Side-chain swaps in a minibinder against a YHS domain-containing protein

The target is a YHS domain-containing protein from Alphaproteobacteria.

Target sequence: MLFTRRLFIAASFIAFSPAIAKDVSIYTGILKGVAVGGYDVVAYFNAGKPVKGSPVFTHNYKDSEWRFASEANRALFIADPQKYEPQYGGHCAYAAARNYKASGDPQAWKIVDGKLYLNYDQSIKKIWEKNIPGEVSSADRNWPTLASKPQ

Starting binder: LKIKKIIIKLILLQREWRRLVKEAKKQYKILKKYAKLITKKSKNTGPSPKETYRIFKKYKRSKEEFKKLVKKATYVKRILKKLYKKLKRLKLA

A model of the two together, with the target as the first chain:
């Protein structure tokens, strides 16, 4: 009798946990459920600046809503999400290099070798820029395990 | 009576606004201190992440607290502006 009651409670928690697991790799801290505060990640590549997306042009990807400034940009992302999505899910690249998830600021961006990076703010971006190869190497090593950790 | 109540509220909110601005300035100095420390340690240690991790967490915490104080100060300032306009209308009437 005690065995079945304890297993029932444990089985209930286990069944809830695995069945409801969310992808937490994408930074959604600025706007709940919305990737990168709703900024159009394609616009960094083709306009060279931060552009807010519209709730009219959206796509669901990795359990997050991605917003775009145009249907053309939305279509580009859908065709090749890995080309346009920020490294480390849009979390701070400096923090990722230190095996830590922190907010990425859509204004503190840089494209390096065709890849989009965000940092916590402009001050951290400037520090990160002093050794991009070292910072990226460390973050790339950490990210496979870090991606599934809560912020 | 109505004008007197508005004047009292203005005085109290002006004190609170000055307090929040003073605290925000103090927190901004702490934030700048940690930014300088990260810069210095990044030059001296190469790719060693441990010390810069700790200082970055303190920088981030300081930034969050600064933003909170600025947000509160901005809110109080907006209320002060509204009350001042109301007082000006009542005195002109």
């Amino acid at each position: 009798m005690l065995f079945t009651r304890r297993l029932f409670i444990a089985a209930s928690f286990i069944a809830f946990s695995p069945a409801i697991a969310k992808d937490v790799s994408i930074y959604t801290g600025i706007l709940k459920g919305v990737a990168v505060g709703g900024y159009d990640v394609v616009a960094y590549f083709n306009a060279g600046k931060p552009v807010k997306g519209s709730p009219v042009f959206t796509h669901n990807y990795k359990d997050s809503e991605w917003r775009f400034a145009s249907e053309a940009n939305r279509a580009l992302f859908i065709a090749d999400p890995q080309k346009y999505e920020p490294q480390y899910g849009g979390h701070c690249a400096y923090a990722a290099a230190r095996n830590y998830k922190a907010s990425g600021d859509p204004q503190a961006w840089k494209i390096v070798d065709g890849k989009l990076y965000l940092n916590y703010d402009q001050s951290i971006k400037k520090i990160w820029e002093k050794n991009i190869p070292g910072e990226v190497s460390s973050a790339d090593r950490n990210w496979p395990t870090l991606a599934s950790k809560p912020q | 009576l109505k004008i007197k109540k508005i004047i009292i509220k203005l005085i109290l909110l002006q004190r609170e606004w000055r307090r929040l601005v003073k605290e925000a300035k103090k927190q901004y100095k702490i934030l700048k201190k940690y930014a300088k420390l990260i810069t210095k340690k990044s030059k001296n240690t190469g790719p060693s992440p441990k010390e810069t991790y700790r200082i970055f967490k303190k920088y981030k915490r300081s930034k969050e607290e600064f933003k909170k104080l600025v947000k509160k100060a901005t809110y109080v300032k907006r209320i002060l502006k509204k009350l001042y306009k109301k007082l000006k209308r009542l005195k002109l009437a």

All structures and effects described here are predicted rather than measured, and real binding may differ.

If leucine in place of Tyr53 and phenylalanine in place of Tyr59 are introduced into the starting binder's second helix, binding is predicted to weaken sharply. Tyr53 lies against target Arg98 and Tyr100, while Tyr59 touches target Tyr120, Asp121 and Ile124 and hydrogen-bonds to Asp121. Phenylalanine lacks the hydroxyl for that bond, a plausible cost, but the mutant has no reliable pose to check.

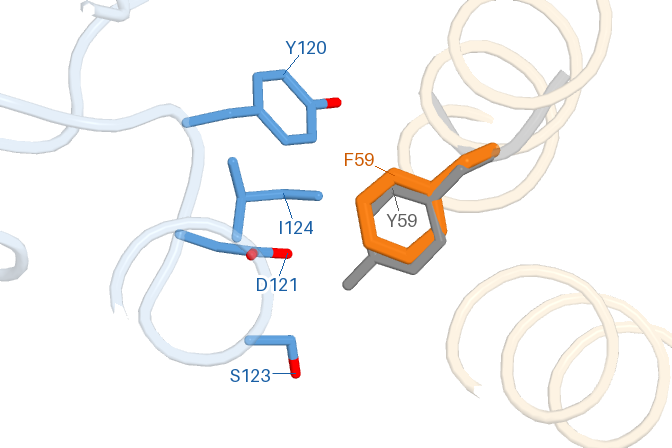
Phenylalanine (orange) in place of Tyr59 (gray), laid onto the starting pose near target Tyr120, Asp121 and Ile124 (blue). These views use one predicted model apiece and draw its polar contacts as dashes; the discussion ignores those that don't recur across predictions.

With tyrosine in place of Phe56 and alanine in place of Glu64, the target is expected to be engaged far worse than by the starting binder, still the current lead. Phe56 nestles among target Tyr94, Ala95, Tyr100, Ala102, Tyr120 and Ile124, whereas Glu64 only grazes Tyr120. An added hydroxyl may suit that hydrophobic pocket poorly, although the mutant's placement is uncertain.

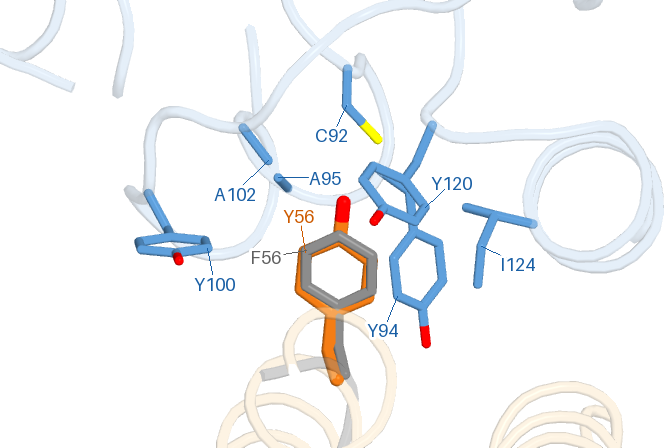
Tyrosine in place of Phe56, overlaid on the starting pose among target Tyr94, Tyr100, Tyr120 and Ile124.

With isoleucine in place of Ser42, glutamine in place of Lys60 and arginine in place of Lys63, the binder is predicted to fall far short of the current lead. Ser42, in a loop, hydrogen-bonds to target Tyr94. Both lysines rest on target Tyr120, with Lys60 also reaching target Tyr100 and Lys63 forming a salt bridge with target Asp121. No dependable complex emerges to show which swap matters.

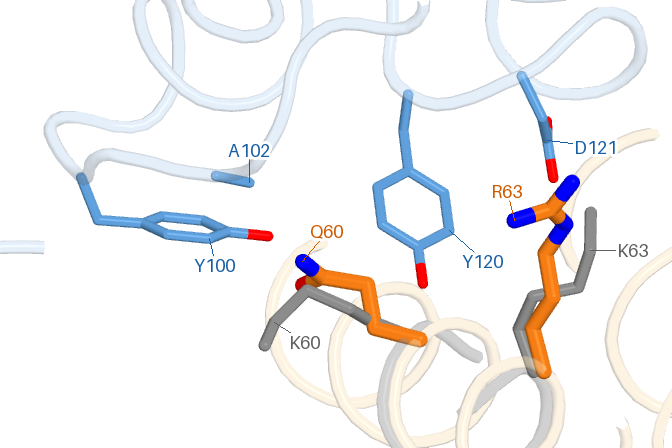
Glutamine in place of Lys60 and arginine in place of Lys63, near target Tyr100, Tyr120 and Asp121.

Histidine in place of Phe56 and serine in place of Lys57 seem to diminish predicted affinity greatly. Histidine is smaller and more polar than the ring that fills the pocket, and serine is probably too short to lean on target Tyr100 as Lys57 does. Either could explain why this mutant finds no convincing position.

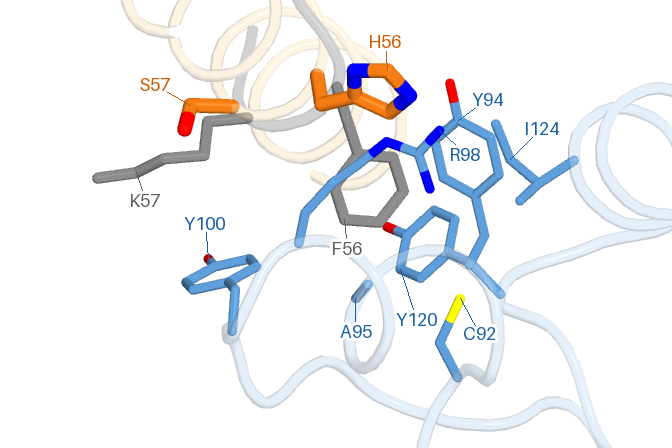
Histidine in place of Phe56 and serine in place of Lys57, overlaid on the starting pose near target Tyr94, Tyr100 and Tyr120.

As far as binding the target goes, combining leucine in place of Tyr53, valine in place of Lys60 and aspartate in place of Glu64 is predicted to be beneficial. Leu53 still meets target Arg98 and Tyr100. Val60 gives up target Tyr100 but keeps the packing and backbone hydrogen bond with target Tyr120, to which Asp64 adds a hydrogen bond. Elsewhere, Ser42 trades its bond to target Tyr94 for contact with target Ile127, and Phe56 reaches target Cys92.

No swap can be credited alone, and all three pass into the current lead. Since Leu53 is tolerated here, Phe59 becomes the likelier cause of the first mutant's decline.

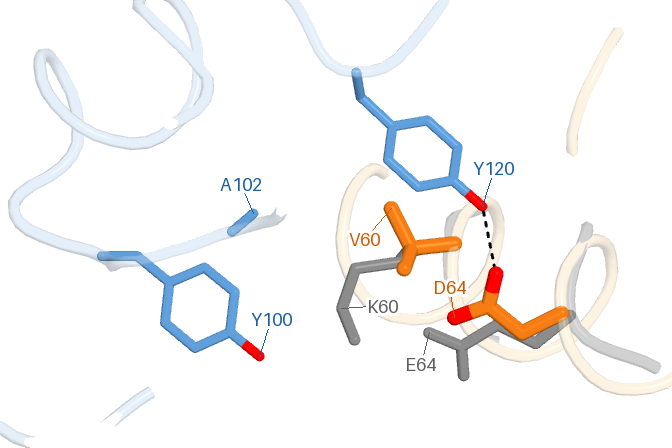
Valine in place of Lys60 and aspartate in place of Glu64, near target Tyr100, Ala102 and Tyr120.

If histidine in place of Lys57, threonine in place of Tyr59 and tyrosine in place of Val60 are introduced, binding is expected to become much weaker. The original residues cover target Tyr100, Tyr120, Asp121 and Ile124. Threonine lacks the reach of Tyr59, and a ring at position 60 might crowd the interface, but without a trustworthy pose both ideas remain conjecture.

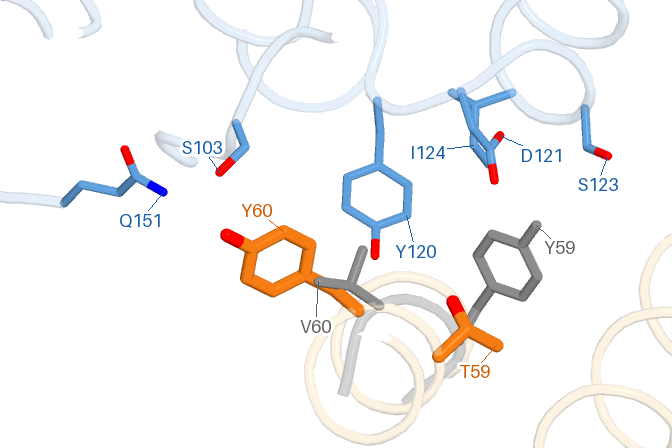
Threonine in place of Tyr59 and tyrosine in place of Val60, overlaid on the earlier pose near target Tyr120, Asp121 and Ile124.

With arginine in place of Lys43 and alanine in place of Pro49, the target is predicted to be engaged about as well as by the current lead. Lys43 in the loop and Pro49 in the second helix merely brush target Lys130 and Arg98, respectively, and neither replacement makes a lasting contact. Both positions appear peripheral, and the swaps are not kept.

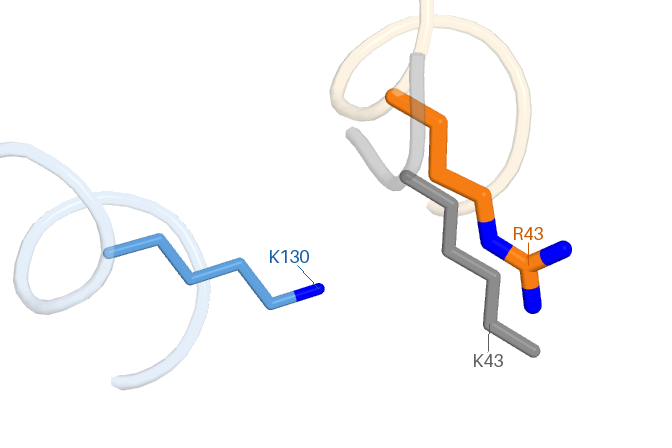
Arginine in place of Lys43, near target Lys130.

With tyrosine in place of Leu53, aspartate in place of Tyr59 and serine in place of Asp64, the binder is computed to underperform the current lead by a wide margin. Asp59 removes an aromatic ring and would bring a negative charge toward target Asp121, while Ser64 may forfeit the bond to target Tyr120. The complex is too uncertain to confirm either effect.

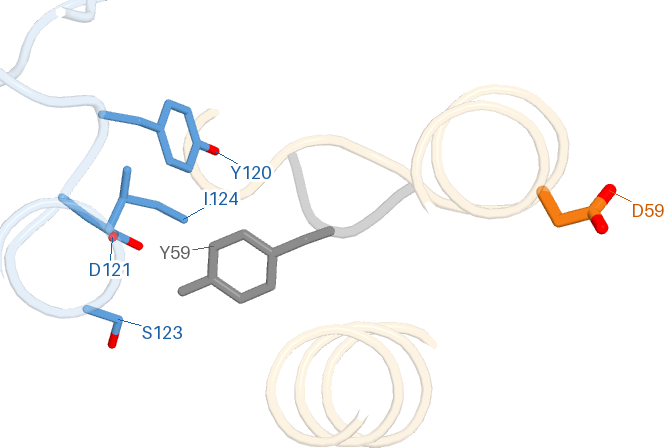
Aspartate in place of Tyr59, overlaid on the earlier pose near target Tyr120, Asp121 and Ile124.

Tyrosine in place of Leu53 and leucine in place of Lys63 appear to cut modelled affinity severely. The mutant has no well-defined pose, but leucine cannot reproduce the salt bridge from Lys63 to target Asp121. Because the starting binder docks with Tyr53, the lost charge is the stronger suspect, though the reversion may contribute.

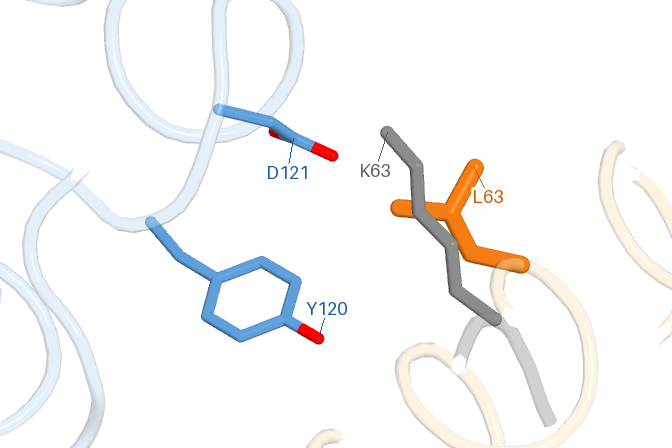
Leucine in place of Lys63, near target Tyr120 and Asp121.

For binding the target, isoleucine in place of Thr52 together with asparagine in place of Tyr59 is predicted to be highly detrimental. Isoleucine cannot form the hydrogen bond that Thr52 makes to target Arg98 in the starting complex. Asparagine remains polar but offers no ring to target Tyr120 and Ile124. Where this mutant would sit is unresolved.

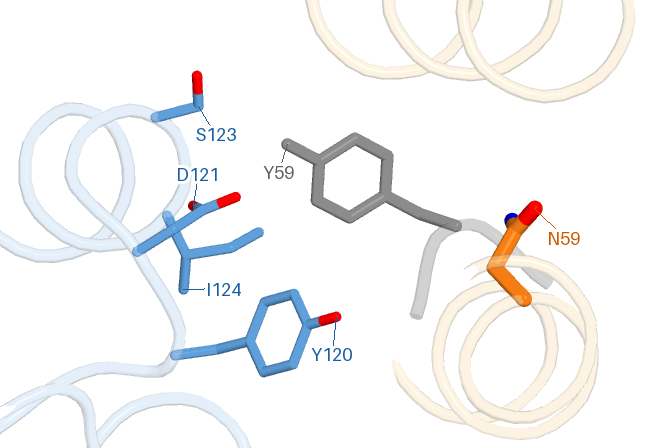
Asparagine in place of Tyr59, overlaid on the earlier pose near target Tyr120, Asp121 and Ile124.

If glutamate in place of Lys2 and valine in place of Ile38 are introduced into the first helix, binding is predicted to improve. Ile38 touches target Ile127, whereas Val38 meets both Ile124 and Ile127 on that target helix, and Asp64 gains packing against target Tyr120. Position 2 has no persistent target contact before or after. A better hydrophobic fit is plausible, but the swaps are not tested separately, and both join the current lead.

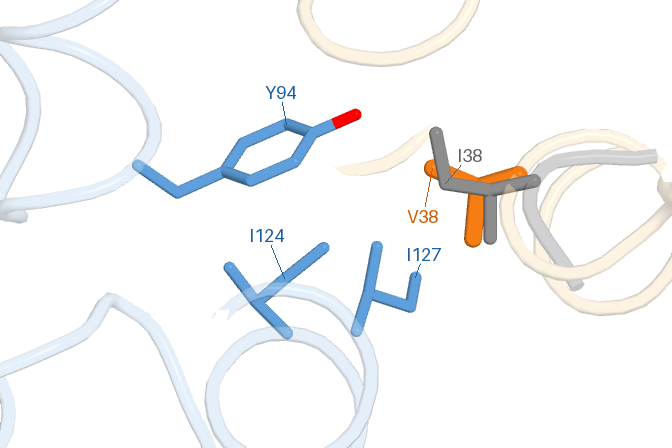
Valine in place of Ile38, near target Tyr94, Ile124 and Ile127.

With arginine in place of Lys22 and isoleucine in place of Thr52, the target is expected to be held about as well as by the current lead, which stays unchanged. Position 22, in the first helix, makes no stable contact, and either residue at 52 only skims target Tyr94 and Arg98. This tolerance suggests that Asn59 caused the earlier loss when paired with Ile52.

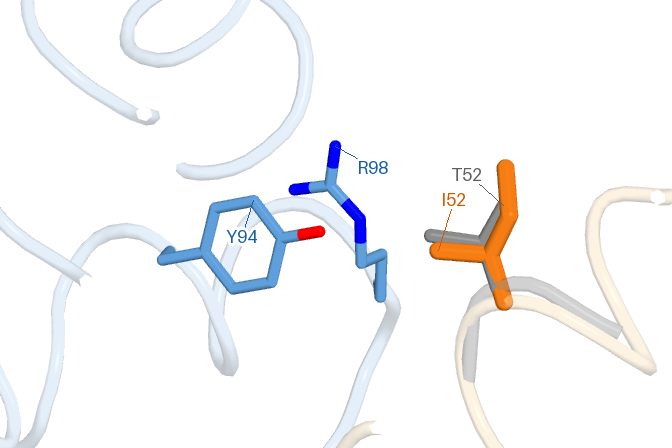
Isoleucine in place of Thr52, near target Tyr94 and Arg98.

With leucine in place of Lys41, tyrosine in place of Thr52 and leucine in place of Phe56, the binder is predicted to trail the current lead badly. Leu41 removes a positive loop charge near target Lys130, Tyr52 rests on target Arg98, Ser42 gains a backbone hydrogen bond with target Lys130, and Val60 reaches target Ala102. Leu56, however, loses the ring's contacts with target Cys92, Ala102 and Tyr120. An underfilled pocket probably outweighs the apparent gains.

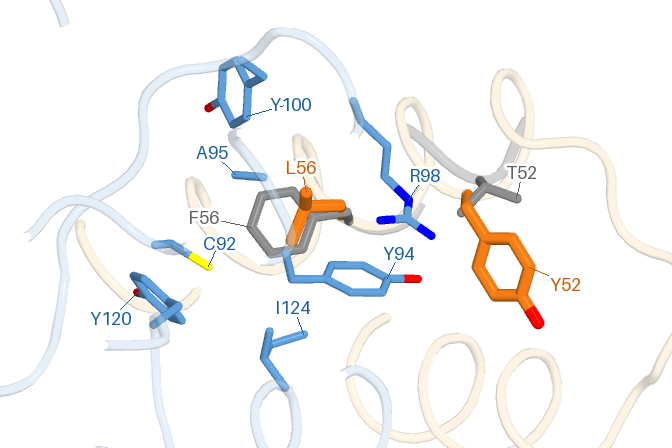
Leucine in place of Phe56 and tyrosine in place of Thr52, near target Cys92, Tyr94, Arg98, Tyr100 and Tyr120.

Aspartate in place of Lys9 and glutamate in place of Tyr34 seem to diminish computed affinity. Neither first-helix position holds a target contact before or after, while Thr52 gains a hydrogen bond to target Arg98 and Leu53 settles against the same arginine. The contacts do not explain the decline.

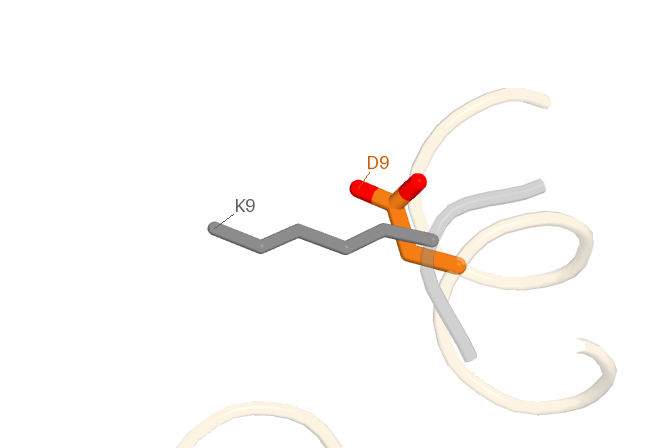
Aspartate in place of Lys9, with no target residue close enough to show.

As far as binding goes, the combination of glutamate in place of Thr52, arginine in place of Lys57 and glutamate in place of Asp64 is predicted to be roughly neutral. Glu52 forms a salt bridge with target Arg98, which Leu53 also touches, and Arg57 stays on target Tyr100. At target Tyr120, Glu64 keeps the hydrogen bond but not the packing, and Val60 loses its backbone bond. Gains and losses may cancel, and the swaps are not carried forward.

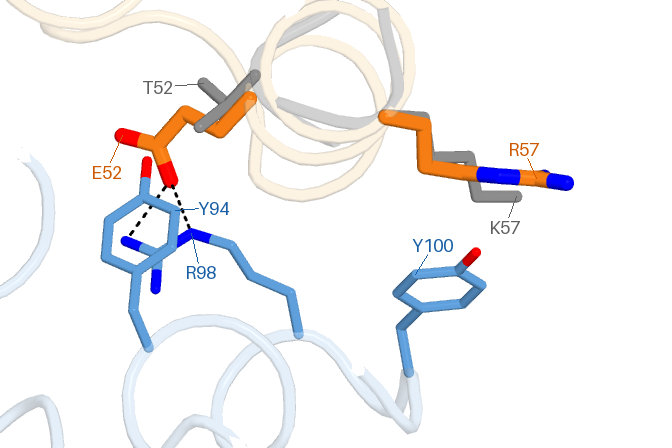
Glutamate in place of Thr52 and arginine in place of Lys57, near target Tyr94, Arg98 and Tyr100.

The best design overall carries Glu2, Val38, Leu53, Val60 and Asp64. Its interface is modelled with confidence, and it is predicted to bind far better than the starting binder.

Final binder: LEIKKIIIKLILLQREWRRLVKEAKKQYKILKKYAKLVTKKSKNTGPSPKETLRIFKKYVRSKDEFKKLVKKATYVKRILKKLYKKLKRLKLA

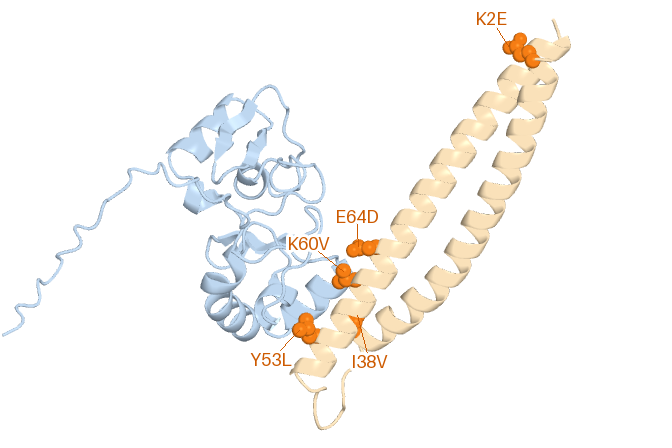
The final complex, with the target pale blue, the binder pale orange and side chains that differ from the start as orange spheres.

The predictions favor a binder whose second helix places phenylalanine at 56 in the target's hydrophobic pocket, tyrosine at 59 against target Tyr120, Asp121 and Ile124, and lysine at 63 opposite Asp121. Around this core, they favor Leu53 and a long basic residue at 57 on target Tyr100, compact Val60 and hydrogen-bonding Asp64 on target Tyr120, and the small hydrophobic Val38 on target Ile124 and Ile127. Binder positions 22, 43, 49 and 52 appear more forgiving.

The predictions argue against smaller or more polar residues at 56, loss of the ring or hydroxyl at 59, replacement of Lys63, and acidic residues at both 9 and 34. Every mutant combines swaps, so each of these preferences is an inference.